# Pairing a minibinder with the strand edge of a UTRA domain

An exposed β-strand offers backbone hydrogen bonds to almost any strand that can lie beside it, so recognition must also draw on the surrounding side chains. In the target here, a UTRA domain-containing protein from Pseudonocardiaceae, those side chains posed a mixed problem: a hydrophobic patch lay near a run of positive charges. Every structure and binding outcome below was computed, and none was measured.

Target sequence: MLTVHQVRLRHEDELMAIPEVVAVTEHENAEMPLIRVFITGRPQRARIPAVLDGYPVEVLIRRKRPF

Starting minibinder: PRIRYKVRILEEDGRPYVRVSVSIDGVQVAEVEMYRGDSYEIRYTAGMDLEPLIERALRIARRRMRALERLLEAAESQ

Folding the sequences together gives this model.
């Protein structure tokens, strides 16, 4: 079984090819490792897989608004 | 399905922020964190159609954060 780190490395290039995707990371916690995909824009604009090699995928959108 | 929005006021390094968690049937599926200046972060489970729920969570978080900002601005001008 692949680790979440190995799965991130395996899928990173294909995910980064999606136009809205700006970063892919792994998150390891005591209960559930997961892949995080950072996107720009609105939720659901980028088609992000729900699961990668048995690891759930979480999507993040960050917005920093300058004044 | 039972949809729940949970609002918390939190602090990190002296900076207050609002967290709104979205749950479906007791399982958290999205989370919005709103900071001063209309900066925010959204996290959600991929593969679910969550946009309307996230939009509502964002509206809630923004409303609460703007109310908090007004209180903080009043205190800072004292």
């Amino acid at each position: 079984m692949l680790t979440v780190h190995q799965v991130r490395l395996r899928h990173e290039d294909e995910l980064m090819a999606i136009p809205e995707v700006v970063a892919v990371t792994e998150h390891e916690n005591a209960e559930m490792p997961l892949i995080r995909v950072f996107i720009t824009g609105r939720p659901q604009r980028a088609r992000i897989p729900a699961v990668l090699d048995g690891y759930p995928v979480e999507v993040l959108i960050r917005r920093k608004r300058p004044f | 399905p039972r949809i729940r929005y949970k609002v918390r006021i939190l602090e990190e390094d002296g900076r207050p922020y609002v967290r709104v968690s979205v749950s479906i049937d007791g399982v958290q599926v999205a989370e919005v964190e709103m900071y001063r200046g209309d900066s925010y972060e959204i996290r959600y489970t991929a593969g679910m159609d969550l946009e309307p729920l996230i939009e509502r969570a964002l509206r809630i978080a923004r409303r609460r954060m703007r109310a908090l900002e007004r209180l903080l601005e009043a205190a800072e001008s004292q």

The binder's fourth strand paired with the target from Val57 to Arg63, then passed through a loop into a helix. Each design made a few swaps in the parent, the best binder up to that point.

## The paired strand and its surroundings

The first design combined I42W, R43Y and Y44V. Binder Ile42 had paired with target Ile61, Arg43 had touched target Glu58 and Leu60, and Tyr44 had rested on target Pro43 and Val59. With these in place, the binder was predicted to underperform the parent severely. No reliable pose emerged, and no single swap could be blamed.

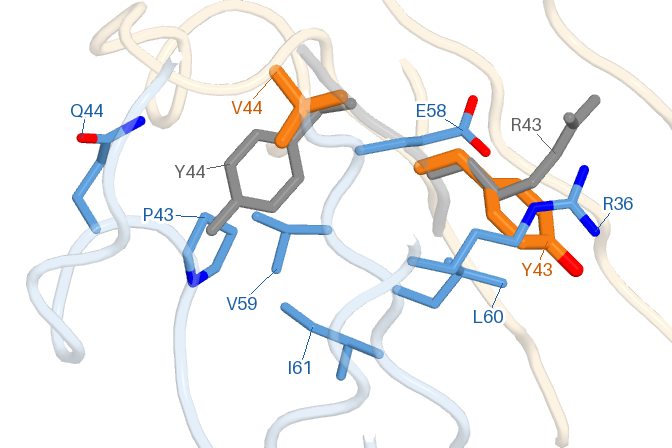
Y44V and R43Y, overlaid on the parent's pose near target Pro43, Glu58 and Val59, with old side chains gray, new ones orange and target residues blue. Throughout, dashed lines are the polar contacts of just the one model drawn; only those that persist from model to model count as bonds in the text.

E31Q, E33D and R63E changed binder residues without lasting target contacts. The modelled complex appeared about as stable as the parent, which was retained. The new residues also stayed clear, and binder Arg43 lost its salt bridge to target Glu58, suggesting that this pair mattered little.

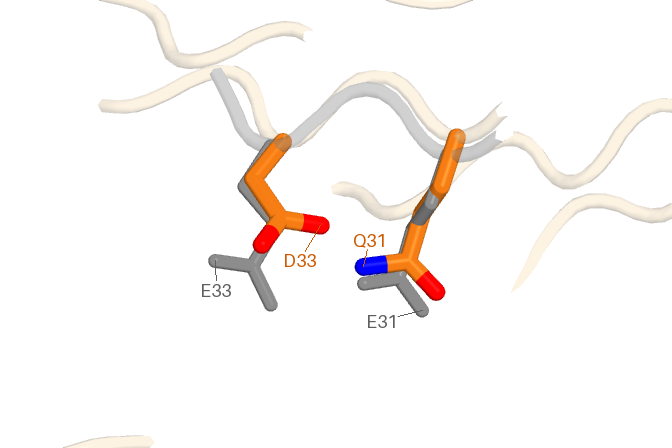
E31Q and E33D, with no target residue near enough to draw.

S39D and Y44M replaced a serine hydrogen-bonded to the backbone of target Arg65 and the tyrosine on target Pro43. Predicted binding was judged worse. Asp39 added a salt bridge to target Arg65. Met44 kept the packing but lacked tyrosine's hydrogen bond to the backbone of target Gln44, and binder Ile54 left target Pro43. A flexible chain probably filled this site less well than a ring.

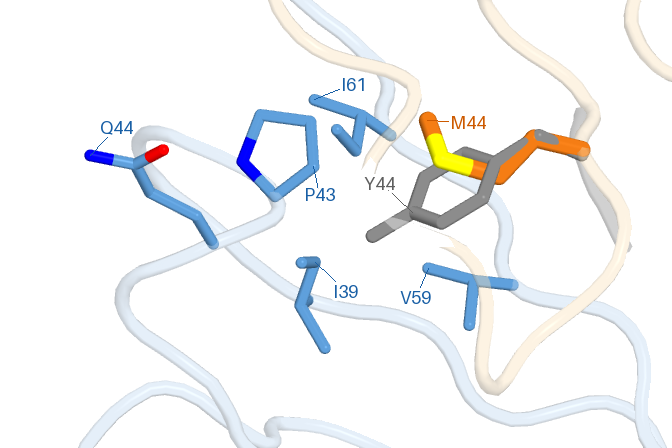
Y44M among target Pro43, Gln44 and Val59.

Y44T and I54S altered binder residues that both leaned on target Pro43. The binder was predicted to fall far short of the parent. It found no dependable placement, plausibly because small polar side chains left the hydrophobic patch uncovered.

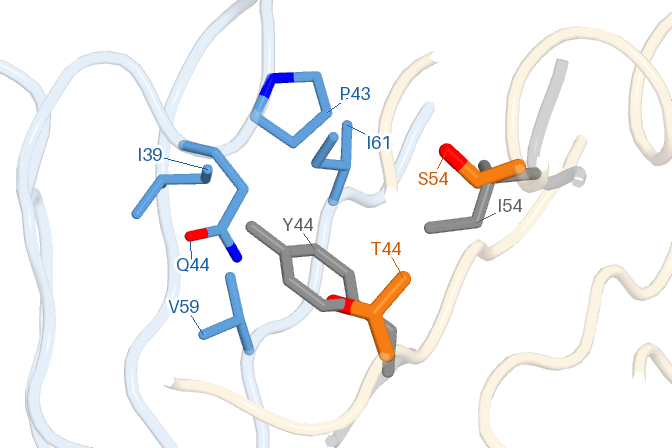
Y44T and I54S near target Pro43 and Val59.

## The loop and the adjoining strand

A46F, D49T and E51L came next. Binder Ala46 had nestled against target Ile48 and Val57, pairing with the latter's backbone; Asp49 and Glu51 had grazed the target loop around Gln44. The predicted complex appeared less stable than the parent. Leu51 packed on target Pro43 and Gln44 and Thr49 made no lasting contact, while Phe46 lost the pairing and the packing, perhaps being too large.

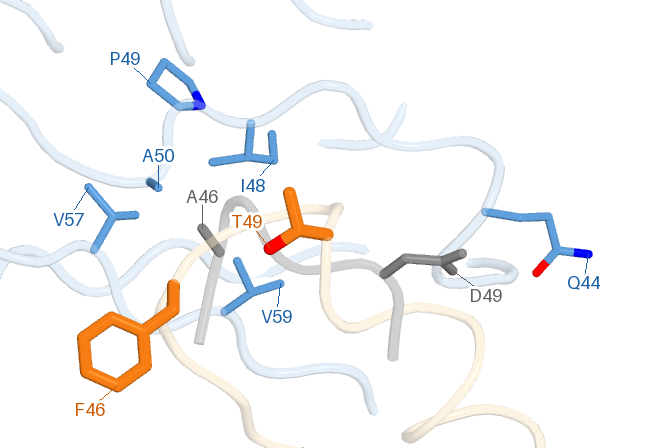
A46F and D49T near target Gln44, Ile48 and Val57.

Y40D and Y44V removed the binder tyrosines lying on target Arg63 and on target Pro43 and Val59. Computed binding was judged far worse. No convincing complex formed; although aspartate could complement arginine, neither replacement offered a ring's broad packing surface.

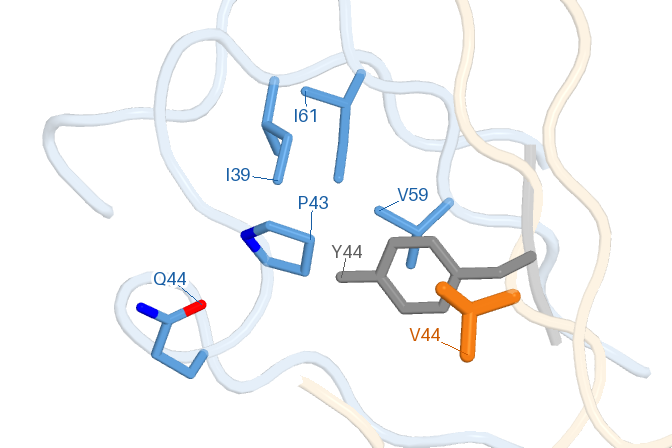
Y44V beside target Pro43, Val59 and Ile61.

E41R and A46V changed the glutamate salt-bridged to target Arg62 and the alanine against target Ile48 and Val57. The binder was predicted to underperform the parent by a wide margin. Its position was unresolved, with charge repulsion at 41 and crowding at 46 both possible causes.

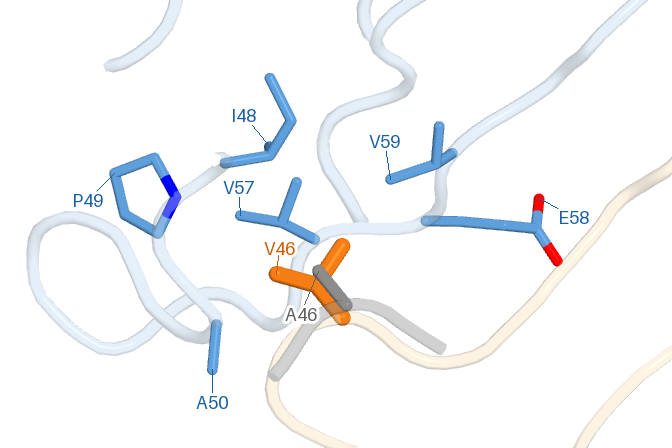
A46V, overlaid on the parent's pose, near target Ile48 and Val57.

## The ends of the strand and the helix

E33D and S39D altered a glutamate away from the interface and the serine bonded to target Arg65. The modelled complex appeared more stable, and this design became the parent. Asp39 kept the backbone hydrogen bond and packed on target Lys64, while binder Tyr44 bonded to the backbone of target Pro43. An acid probably suited this basic stretch, which pointed to Y44M as the liability when it had accompanied S39D.

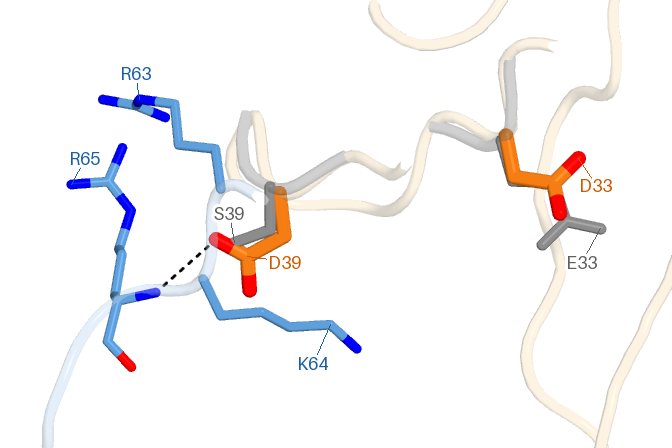
S39D and E33D, shown with target Arg63, Lys64 and Arg65.

G37P, Y44M and E51D followed. Binder Gly37 had brushed target Arg65, Tyr44 had covered target Pro43, Val59 and Ile61, and Glu51 had now engaged target Arg42, Pro43 and Gln44. Predicted binding was judged much worse. Pro37 made no lasting contact, Met44 lost the side-chain hydrogen bond, and Asp51 touched only target Gln44. Binder Glu41 also lost its salt bridge, so the damage was probably shared.

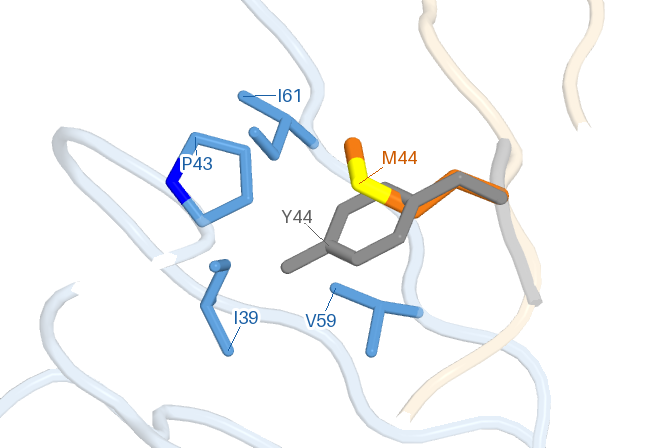
Y44M against target Pro43, Val59 and Ile61.

R8K and L50P changed binder residues with no persistent contacts, while E51D shortened the glutamate on the target loop. The binder was predicted to underperform the parent. Pro50 and Asp51 packed on target Pro43, and the salt bridge to target Arg42 survived. However, Asp51 missed target Gln44, and binder Tyr44 lost its bond and Ile54 its packing to target Pro43, suggesting that the helix had shifted.

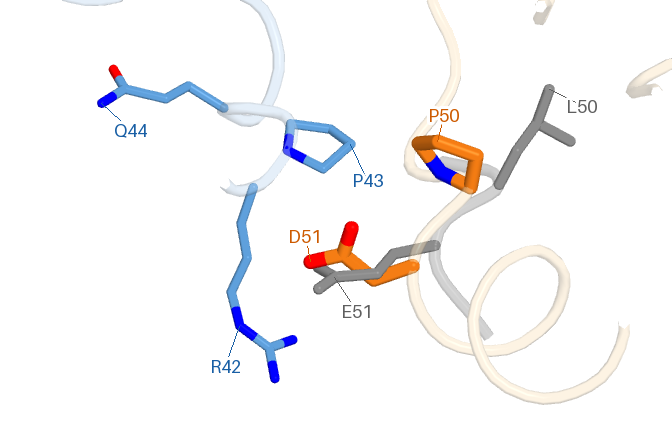
E51D and L50P beside target Arg42, Pro43 and Gln44.

## Side chains along the strand

D39E, I42W and G47A replaced binder residues that had, respectively, touched target Lys64 and Arg65, paired with target Ile61, and skimmed target Ile48 and Ala50. The predicted complex appeared far less stable than the parent. As in the earlier design carrying tryptophan at 42, no trustworthy pose emerged; the bulky ring may have obstructed strand pairing.

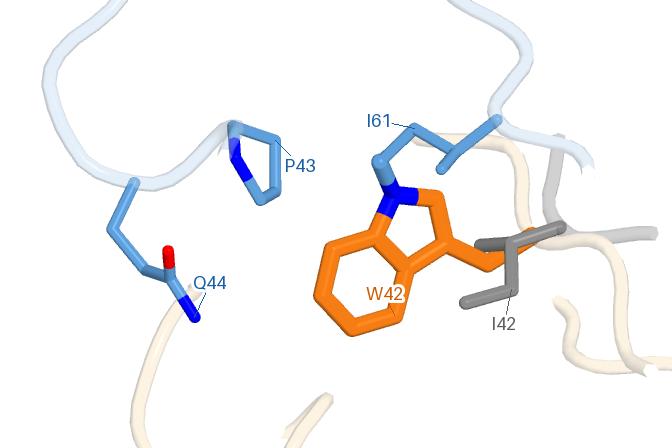
I42W near target Pro43, Gln44 and Ile61.

Y40L and Y44N exchanged the binder tyrosines on target Arg63 and on the patch around target Pro43. Computed binding was judged far worse. The binder had no well-defined position, consistent with a need for aromatic packing at one or both sites.

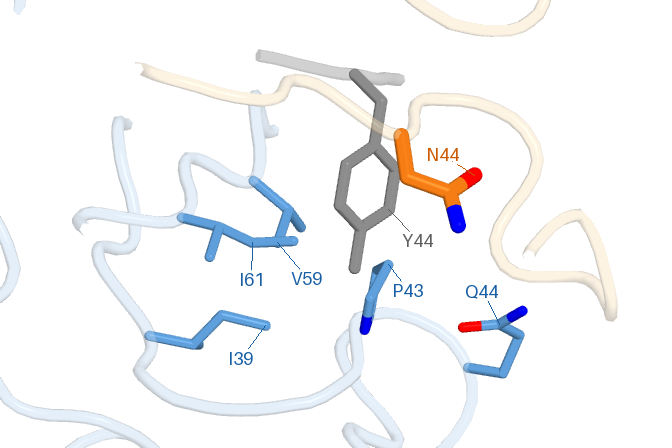
Y44N among target Pro43, Val59 and Ile61.

I42L and A46L changed binder residues paired with target Ile61 and Val57. The binder was predicted to trail the parent badly. No credible arrangement was found. Leucine favors strands less than isoleucine and needs more room than alanine, and either difference could have mattered.

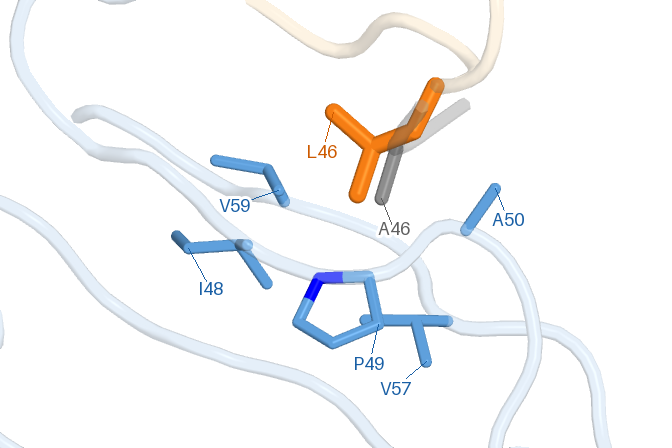
A46L near target Ile48, Ala50 and Val57.

Y40H, E41Y and R43L replaced the binder's partners for target Arg63, for Arg62, and for Glu58 and Leu60. The modelled complex appeared much less stable than the parent. His40 preserved the contacts, Leu43 also reached target Arg36, and Tyr41 packed on target Leu60 and Arg62, trading the salt bridge for a hydrogen bond. The added packing apparently did not make up for the lost charge pair.

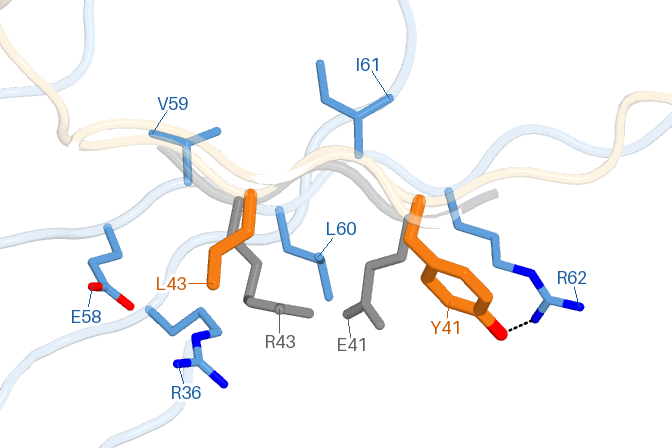
R43L and E41Y facing target Glu58, Leu60 and Arg62.

## The junction of strand, loop and helix

T45P changed a threonine that grazed target Val57, while P52A and A67V changed helix residues without steady target contacts. Predicted binding was judged far better, and this design became the parent. Pro45 only brushed target Val57 and Glu58, and the helix swaps made no lasting contacts. Elsewhere, binder Ile42 packed on target Ile61, Asp49 met target Arg45, and Tyr44 bonded to the backbone of target Gln44 again. Proline may have stiffened the strand's end, or alanine eased the helix, but neither was tested alone.

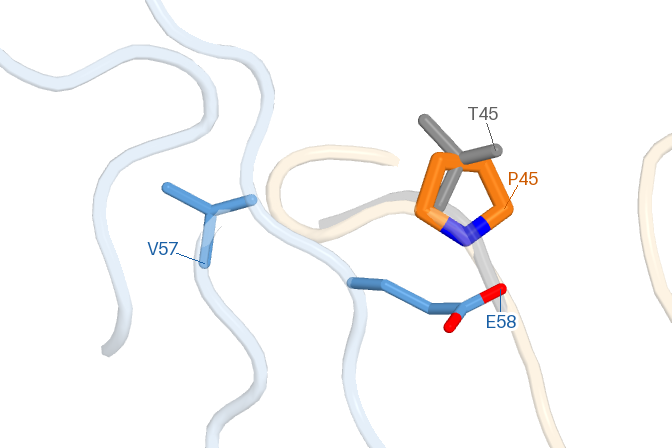
T45P beside target Val57 and Glu58.

G37R and E51M replaced a glycine whose backbone now bonded to target Arg65 and a glutamate resting on target Pro43. The binder was predicted to underperform the parent. Arg37 lost that bond, Met51 only skimmed the target loop, and binder Asp38 lost its hold on target Arg63. New contacts formed nearby, but a more positive binder probably suited this basic surface less well.

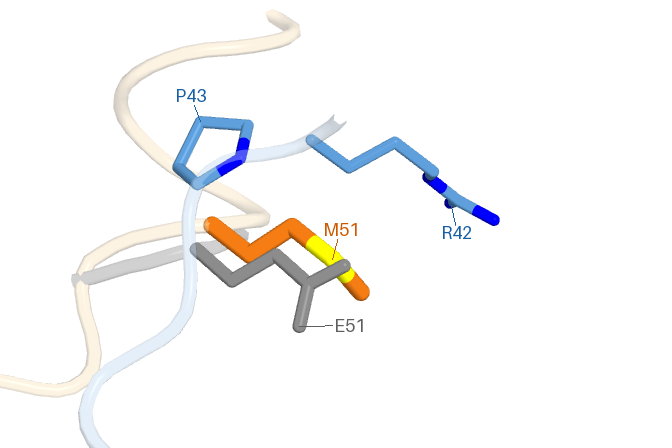
E51M near target Arg42 and Pro43.

E41K and A46P altered the glutamate paired with target Arg62 and the alanine bonded to target Val57. The predicted complex appeared far less stable than the parent. Lys41 still touched target Arg62, without a salt bridge. Pro46 packed more widely but, lacking an amide hydrogen, lost the backbone pairing. Both losses probably counted.

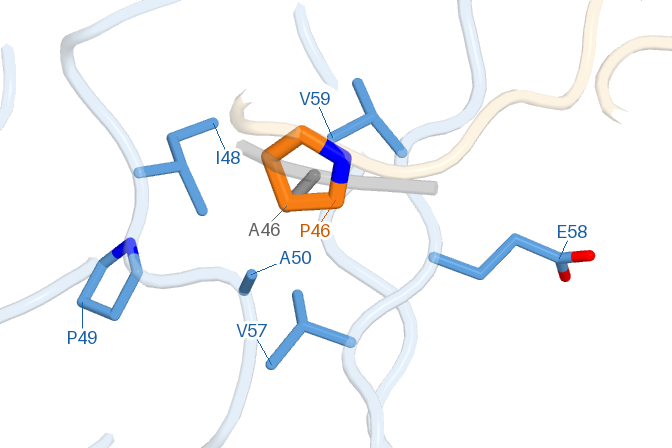
A46P among target Ile48, Ala50, Val57 and Val59.

Y44R, D49R and E55N replaced the tyrosine on target Pro43 and the acids salt-bridged to target Arg45 and Arg42. Computed binding was judged much worse. Arg44 held only target Val59, Arg49 and Asn55 lost contact, and binder Glu51 and Ile54 left target Pro43. Added positive charge likely repelled this arginine-bearing loop.

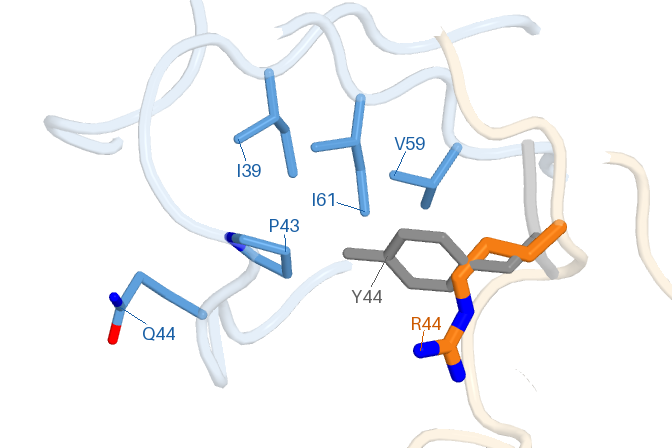
Y44R near target Pro43, Gln44 and Val59.

E41Q, I42T and E51G changed binder residues packed on target Arg62, Ile61 and Pro43, respectively. The binder was predicted to fall well behind the parent. Gln41 left target Arg62 for Leu60, Thr42 kept only its backbone pairing, and Gly51 hardly reached the target. Intact strand pairing seemed insufficient without side-chain support.

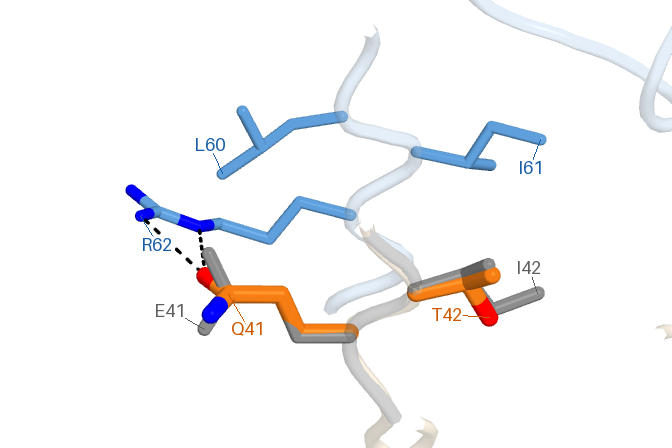
E41Q and I42T facing target Leu60, Ile61 and Arg62.

## What the target asks of a binder

The best design carried E33D, S39D, T45P, P52A and A67V. It was predicted to bind far better than the starting binder, through a confidently modelled interface.

Its sequence: PRIRYKVRILEEDGRPYVRVSVSIDGVQVAEVDMYRGDDYEIRYPAGMDLEALIERALRIARRRMRVLERLLEAAESQ

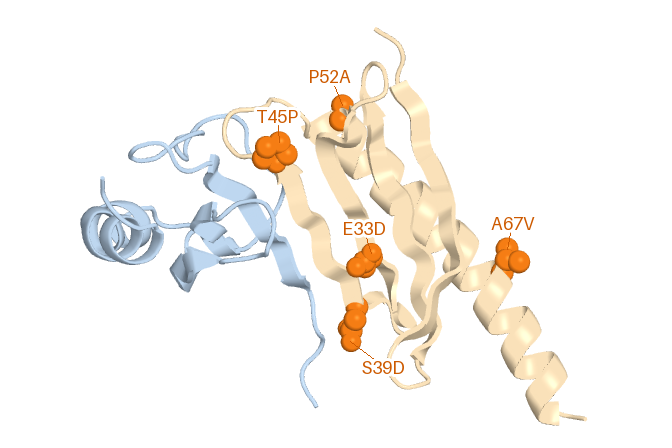
The whole complex, with the target pale blue, the binder pale orange and side chains differing from the start as orange spheres.

Because swaps came in groups, preferences at single positions remained inferences. The predictions favored a strand pairing through binder positions 40, 42, 44 and 46 with target Arg63, Ile61, Val59 and Val57. They favored tyrosine at 40 and especially at 44, where it joined Glu51 and Ile54 around target Pro43, together with isoleucine at 42 and a small residue with a free amide hydrogen at 46. Proline at 45 was favored in company with the helix swaps.

Around this core, the predictions favored acids facing the target's basic residues: binder Asp38 and Asp39 near target Arg63 to Arg65, Glu41 at target Arg62, Asp49 at target Arg45 and Glu55 at target Arg42. They disfavored positive charge at 37, 41 and 49, bulk at 42 and 46, shorter side chains at 51, and every replacement tried for binder Tyr44.